# Minibinder mutations against a Microviridae nonstructural protein

The target was a nonstructural protein from unclassified Microviridae, or possibly one domain of it.

Target sequence: MIYKIYSIFDAKVEAYLAPIFLRSHGEAIRSFEGAALDEKSQFHRNAEDYTLFHLGEFDDSTALFQMEMIPVPLAKAHEVLARQASAA

Starting binder sequence: SSPREAAIRAFVRHALRDPRTRRRARDVVRRSEGGASDRDKREAVWLLVKYAVRHDLMGEYHDVIRSAGRHLDQIFDIIREEVDRIEAGEGQ

Predicted structure:
Amino acid sequence: MIYKIYSIFDAKVEAYLAPIFLRSHGEAIRSFEGAALDEKSQFHRNAEDYTLFHLGEFDDSTALFQMEMIPVPLAKAHEVLARQASAA
Amino acid sequence: SSPREAAIRAFVRHALRDPRTRRRARDVVRRSEGGASDRDKREAVWLLVKYAVRHDLMGEYHDVIRSAGRHLDQIFDIIREEVDRIEAGEGQ
């Protein structure tokens, strides 16, 4: 199985949070959107600071990682909030 | 130049308008004058991607940013060219 590796970049401290392993970009984006829409989360309160990135892949059959040369941005929390506001 | 090269150059010029991004990119370029490692190239390109993410430019430069890893050498070469141009013209 191939896991995809994601993290959230915190632009205020210029650092990535602990990475997570999921099966698809869609799953990662959906999870991140849910977090951004949670009014109790820091991703909601400080939405301009947080961006979801794809970092690479992990193959659980070989234990080999294949990492992106440049992390790939997928979604920004404040864009999620802006989209939700327009849809309402 | 090719459409890809033009798009990369537009992205690089935009990001290097920011003095902090320009200073950090220049430091990498100067440190790598004897030959840039992949780490040097990644560091310089990442500075520009970070700038784009911070300033909501991901949409405008979507194709360049999404493919930055595949075109690492080309983007770095353009970063070096633009840093050199800025310093040679009016270093102020």
């Amino acid at each position: 199985m191939i896991y995809k590796i994601y993290s959230i970049f915190d632009a205020k401290v210029e650092a990535y949070l602990a990475p997570i392993f999921l099966r698809s970009h869609g799953e990662a984006i959906r999870s991140f959107e849910g977090a951004a829409l949670d009014e109790k989360s820091q991703f909601h309160r400080n939405a301009e600071d947080y961006t979801l990135f794809h970092l690479g892949e992990f193959d659980d059959s070989t234990a080999l990682f294949q990492m992106e040369m440049i992390p790939v941005p997928l979604a920004k929390a404040h864009e999620v909030l802006a989209r939700q506001a327009s849809a309402a | 130049s090719s459409p890809r090269e033009a798009a990369i150059r537009a992205f690089v010029r935009h990001a290097l308008r920011d003095p902090r991004t320009r200073r950090r990119a220049r430091d990498v370029v100067r440190r790598s004058e004897g030959g840039a490692s992949d780490r040097d190239k990644r560091e310089a390109v990442w500075l520009l991607v970070k700038y784009a993410v911070r300033h909501d430019l991901m949409g405008e430069y979507h194709d360049v940013i999404r493919s930055a890893g595949r075109h690492l050498d080309q983007i770095f070469d353009i970063i070096r060219e633009e840093v050199d141009r800025i310093e040679a013209g009016e270093g102020q």

All structures and binding effects here came from computation, not experiment.

## Round 1: V53T/R54Q/I65P

Binder V53 touched target T51 and P73, binder I65 also touched that proline, and V53 and R54 made backbone hydrogen bonds to target K76. The variant ranked far worse than the starting design, which remained the reference. No reliable pose emerged. Proline may have disrupted helix 4, though its effect was not isolated.

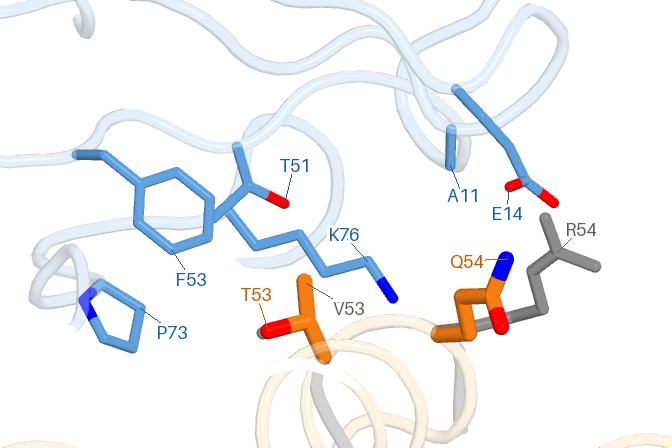
V53T/R54Q overlaid on the earlier pose near target T51, P73 and K76, with old side chains gray, new ones orange and target residues blue. Each close-up shows one of several predicted models, with close polar atoms joined by dashes; some don't hold up in repeat predictions, and the text doesn't count them.

## Round 2: R42I/D56E/I65E/R66W

Binder R42 contacted target M69 and I70, D56 bonded to target K76 and H78, I65 met target P73, and R66 grazed target V72. Predicted binding became much weaker. The binder could not be placed confidently, perhaps because E65 put charge into a nonpolar contact.

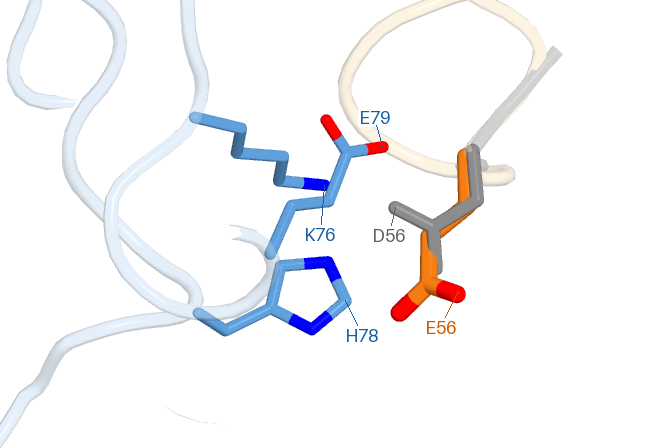
D56E overlaid on the earlier pose, with target K76, H78 and E79.

## Round 3: V49Q

Binder V49, in helix 3, only brushed target I70. Glutamine scored far below the reference and left the pose uncertain. So light a contact does not explain this, although a longer, polar side chain may have been hard to bury.

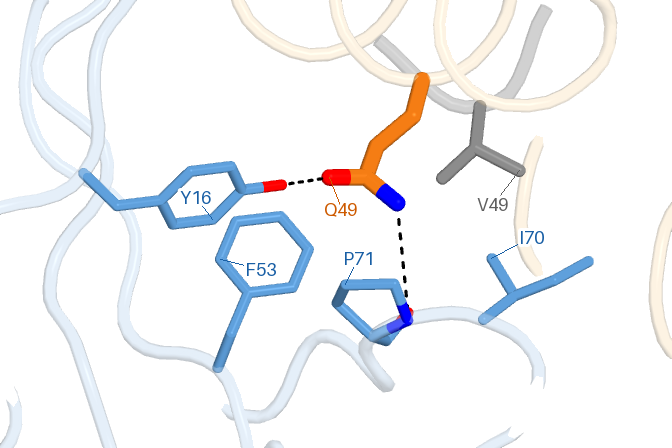
V49Q with target Y16, F53, I70 and P71.

## Round 4: A68Y

Binder A68, in helix 4, rested against target I70. The mutation was predicted to be very harmful. No dependable complex formed, suggesting that a site suited to a methyl group lacked room for a ring.

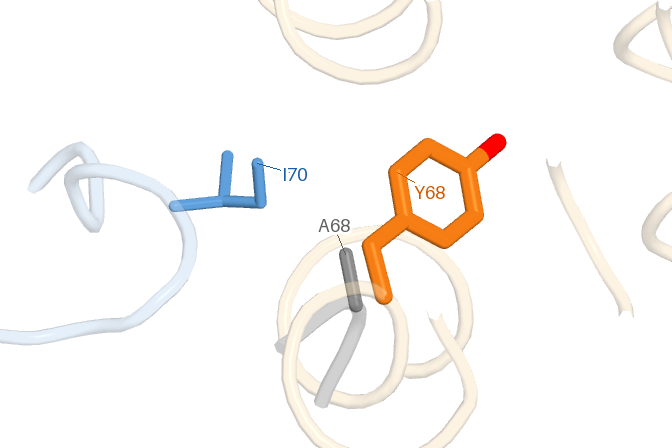
A68Y beside target I70.

## Round 5: K50Q/V53F/L72V

Binder K50 touched target F9 and salt-bridged to target E14, V53 met target T51 and P73, and L72 met target I70. This combination ranked far worse. Its pose was unresolved; lost charge pairing and crowding by phenylalanine were both plausible causes.

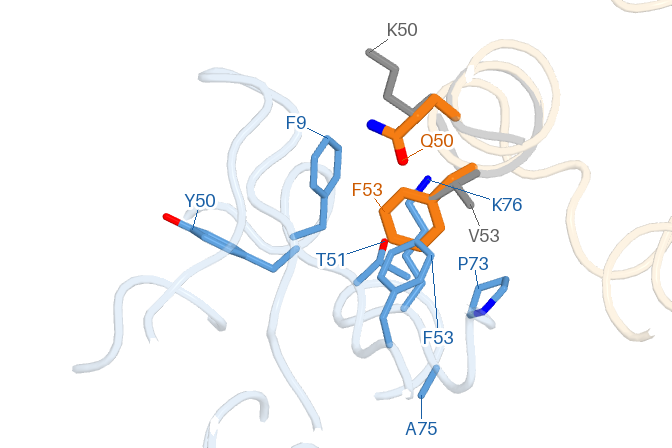
K50Q/V53F overlaid on the earlier pose near target F9, T51 and P73.

## Round 6: I65L

Binder I65, in helix 4, lay against target P73. The leucine variant was predicted to bind more tightly and became the reference. L65 kept that contact, while binder M58 gained packing against target A75. Leucine branches farther from the backbone and generally suits helices better, which may have helped the neighboring residues settle.

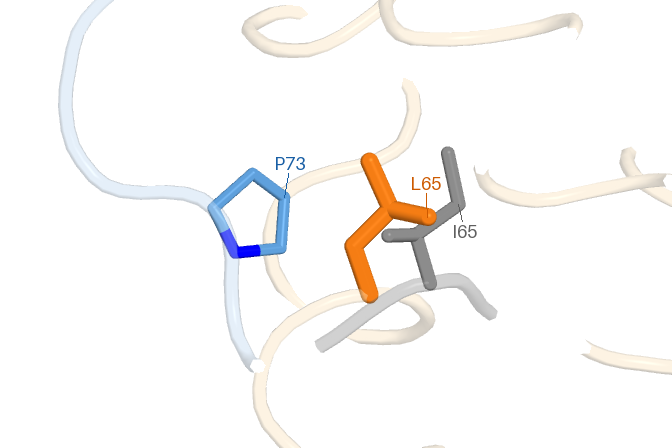
I65L beside target P73.

## Round 7: M58W/L65A/A68P

Binder loop residue M58 covered target P73, L74 and A75, while L65 and A68 touched target P73 and I70, respectively. The variant scored far below the reference, with no trustworthy pose. Tryptophan's bulk, alanine's shorter reach or a proline within helix 4 could each have contributed.

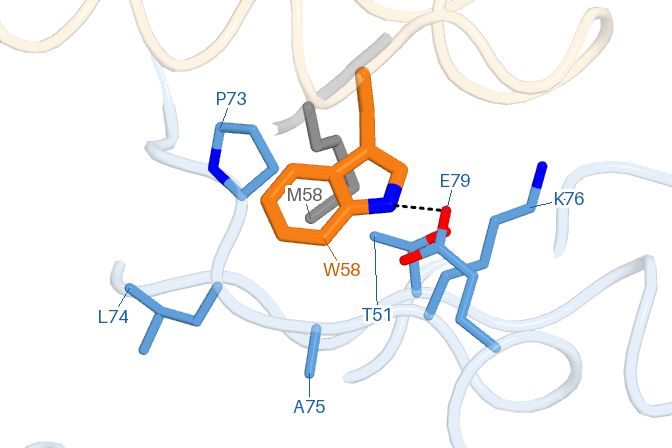
M58W with target P73, L74, A75 and K76.

## Round 8: R42Y/V53M/R54W/R66M

Binder R42 hydrogen-bonded to the backbone of target M69, V53 and R54 made backbone hydrogen bonds to target K76, and R66 skimmed target V72. The set was predicted to bind much worse. Its placement was uncertain, and the larger or aromatic side chains may have crowded helix 3 off the target.

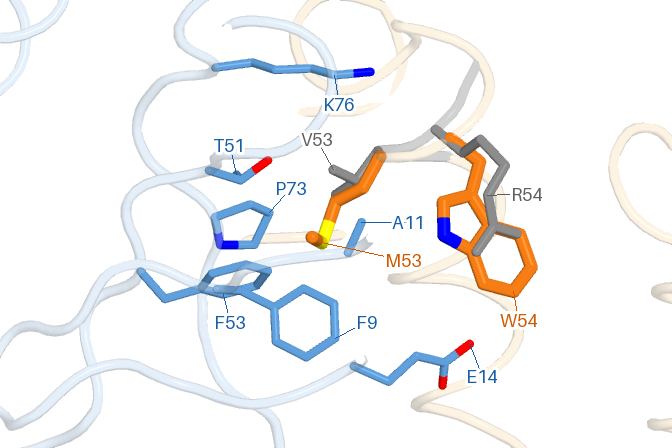
V53M/R54W overlaid on the earlier pose near target T51, P73 and K76.

## Round 9: R42Y/V45I/W46Y/H55Y

In binder helix 3, R42 and V45 touched target I70, W46 nestled among target F9, Y16, F53 and P71, and H55 had no lasting contact. The variant ranked far worse and gave no clear binding mode. Tyrosine may have filled the aromatic patch less well than tryptophan, but the other mutations could also have mattered.

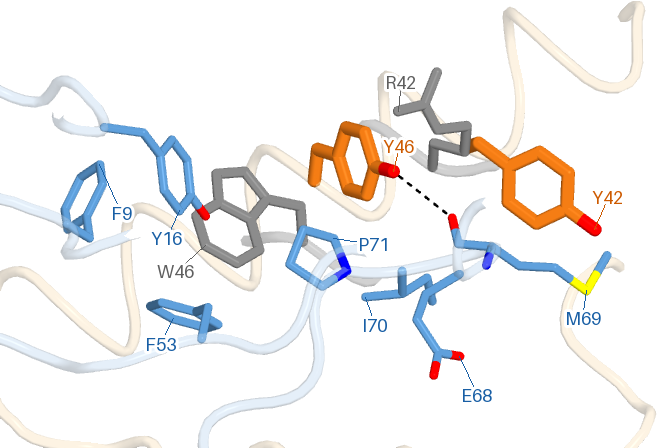
R42Y/W46Y with target F9, Y16, F53, M69 and I70.

## Round 10: S32A/D56E/L72I

Binder S32, in helix 2, made no persistent target contact. Loop residue D56 salt-bridged to target K76 and hydrogen-bonded to target H78, close to the like charge of target E79, while binder L72 touched target I70. The variant ranked better and became the reference.

E56 kept those interactions and added packing against the same residues, and I72 extended its contact to target M69. Binder V49 gained packing against target F53 and P73, although binder R42 lost its hydrogen bond. Broader packing likely helped, but no single mutation could be credited.

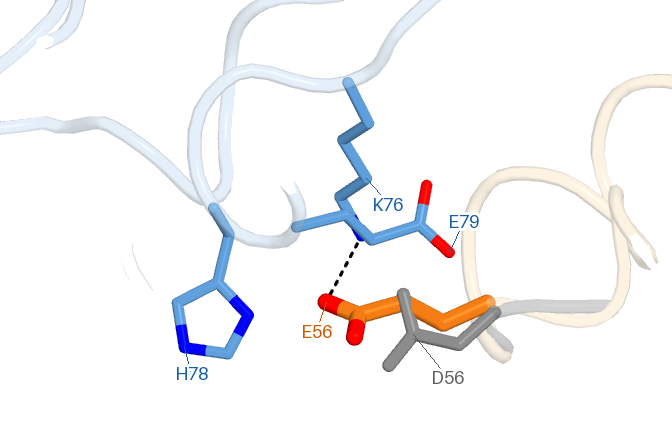
D56E with target K76, H78 and E79.

## Round 11: V53A/R54K/E56Q/R66K

Binder V53 sat against target T51 and P73, E56 paired with target K76, and R54 and R66 grazed target K76 and V72, respectively. Together the mutations were predicted to be very harmful. A53 kept only its backbone hydrogen bond, Q56 lost the salt bridge, and binder V49 lost its packing. These losses apparently outweighed gains such as binder K54 touching target A11.

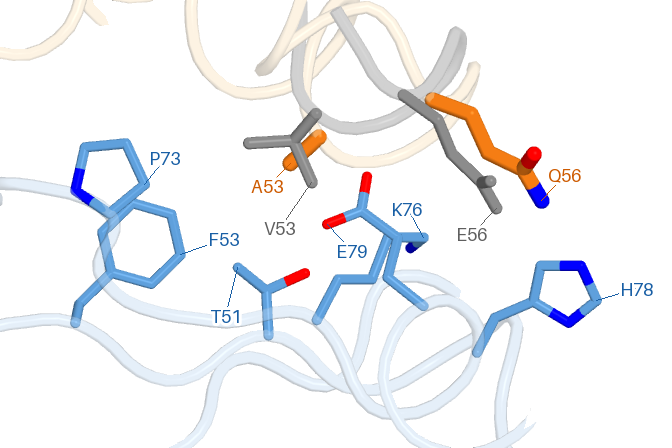
V53A/E56Q with target T51, P73, K76 and H78.

## Round 12: V49I/E56D/R66E

Binder V49 contacted target F53 and P73, E56 engaged target K76, H78 and E79, and R66 brushed target V72. The result scored far below the reference. I49 traded target F53 for I70, and binder A68 lost its contact with that isoleucine. D56 kept the salt bridge but lost the packing and hydrogen bond. E66 settled against target V72, which seemingly did not compensate.

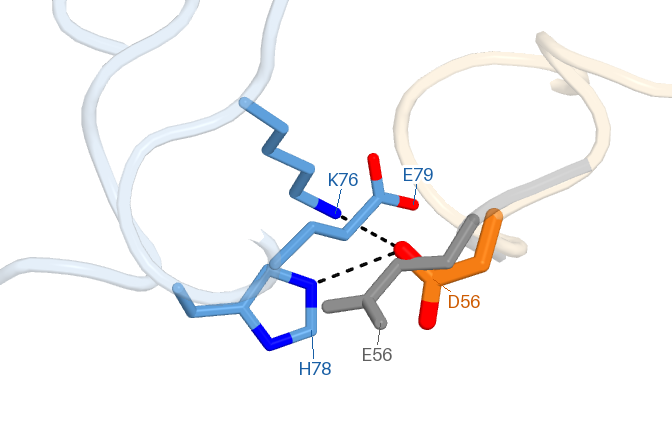
E56D with target K76, H78 and E79.

## Round 13: V45F/E56R/M58V/L65W

Binder V45 touched target I70, E56 paired with target K76, and M58 and L65 shared target P73. This variant was predicted to bind far more weakly, and no credible pose was found. Arginine may have repelled target K76, and the aromatic rings may not have fitted.

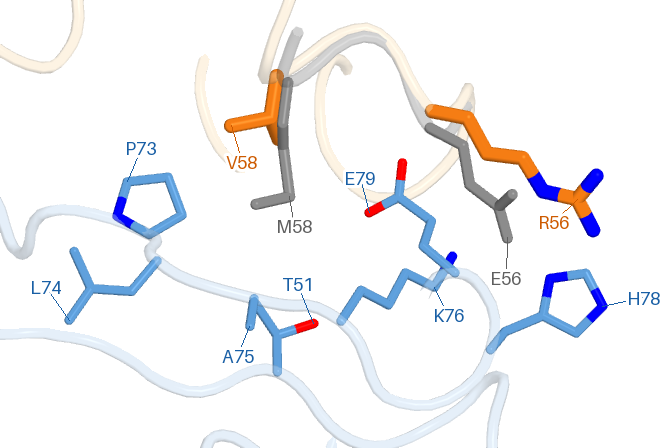
E56R/M58V overlaid on the earlier pose near target P73, K76 and H78.

## Round 14: R42V/W46V/I72T

Binder R42 and I72 both contacted target M69 and I70, while W46 covered target F9, Y16 and F53. The variant ranked far worse and could not be positioned reliably. Each replacement was smaller, so lost packing surface was a likely cause.

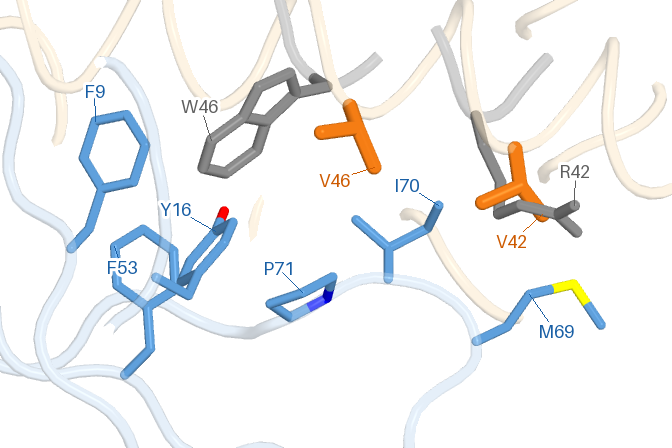
R42V/W46V with target F9, Y16, F53, M69 and I70.

## Round 15: R42Q/V45I/R54K/R66E

Binder R42 lay against target M69 and I70, V45 touched target I70, and R54 and R66 skimmed target K76 and V72, respectively. The variant scored above the reference and replaced it.

Q42 restored the hydrogen bond to the backbone of target M69, and K54 restored the backbone hydrogen bond to target K76. I45 and E66 kept their predecessors' contacts. Binder D38 and K50 gained packing against target M69 and F9, respectively, while V49 lost target F53. The recovered hydrogen bonds may have helped, though the mutations were not separated.

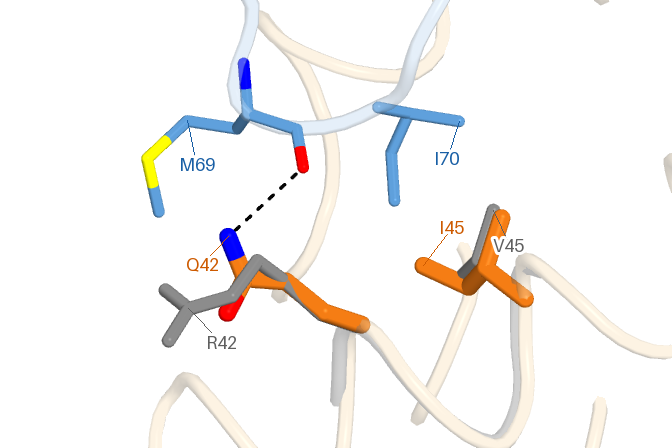
R42Q/V45I with target M69 and I70.

## Round 16: S37T/E56D/L65I/D77A

Binder S37 and D77 had no stable target contacts, E56 bonded to target K76 and H78, and L65 touched target P73. The variant was predicted to bind worse, so the reference stood. D56 kept the salt bridge but lost the packing and hydrogen bond, perhaps through shorter reach. I65 still touched target P73, but binder M58 lost target A75, reversing the gain of round 6.

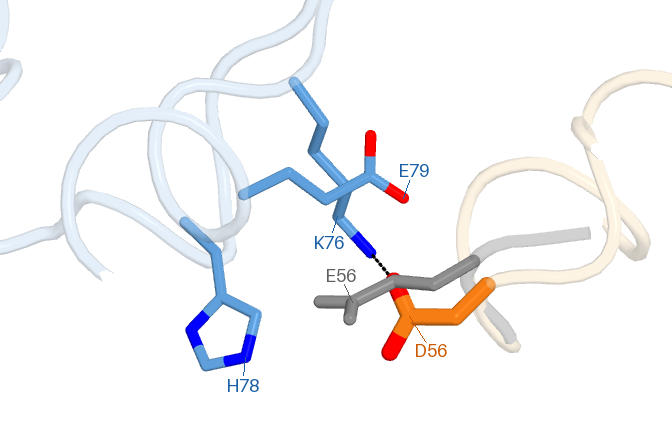
E56D beside target K76, H78 and E79.

## What this target wants from a binder

The best design came from round 15. It carried S32A/R42Q/V45I/R54K/D56E/I65L/R66E/L72I and ranked far better than the start, with a confidently predicted interface.

Final binder sequence: SSPREAAIRAFVRHALRDPRTRRRARDVVRRAEGGASDRDKQEAIWLLVKYAVKHELMGEYHDVLESAGRHIDQIFDIIREEVDRIEAGEGQ

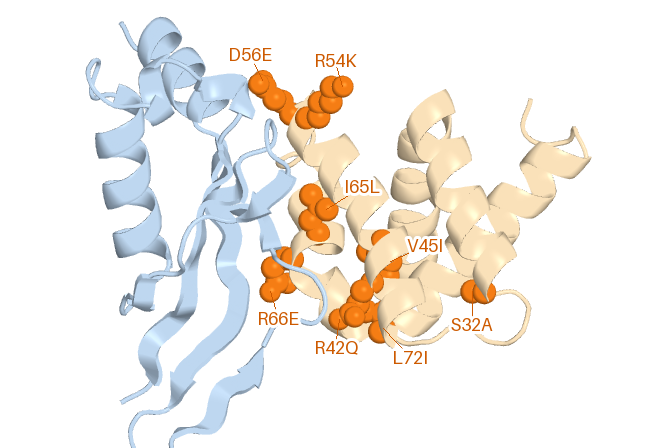
The final complex, with the target pale blue, the binder pale orange and side chains that differ from the start as orange spheres.

The predictions favored a closely fitted nonpolar face. Binder W46 covered target F9, Y16 and F53; binder I45, A68 and I72 met target I70; and binder V49, V53, M58 and L65 surrounded target P73. Single mutations gave the clearest preferences: leucine over isoleucine at 65, valine over glutamine at 49, and alanine over tyrosine at 68.

Around that face, the favored design paired binder K50 with target E14, Q42 with the backbone of target M69, and E56 with target K76 and H78. Evidence for these residues came only from combined mutations.

The predictions argued against helix prolines, large rings at small packing sites, polar residues in the nonpolar face, shrinking binder W46 or V53, and removing either salt bridge, though most of these changes were tested only alongside others.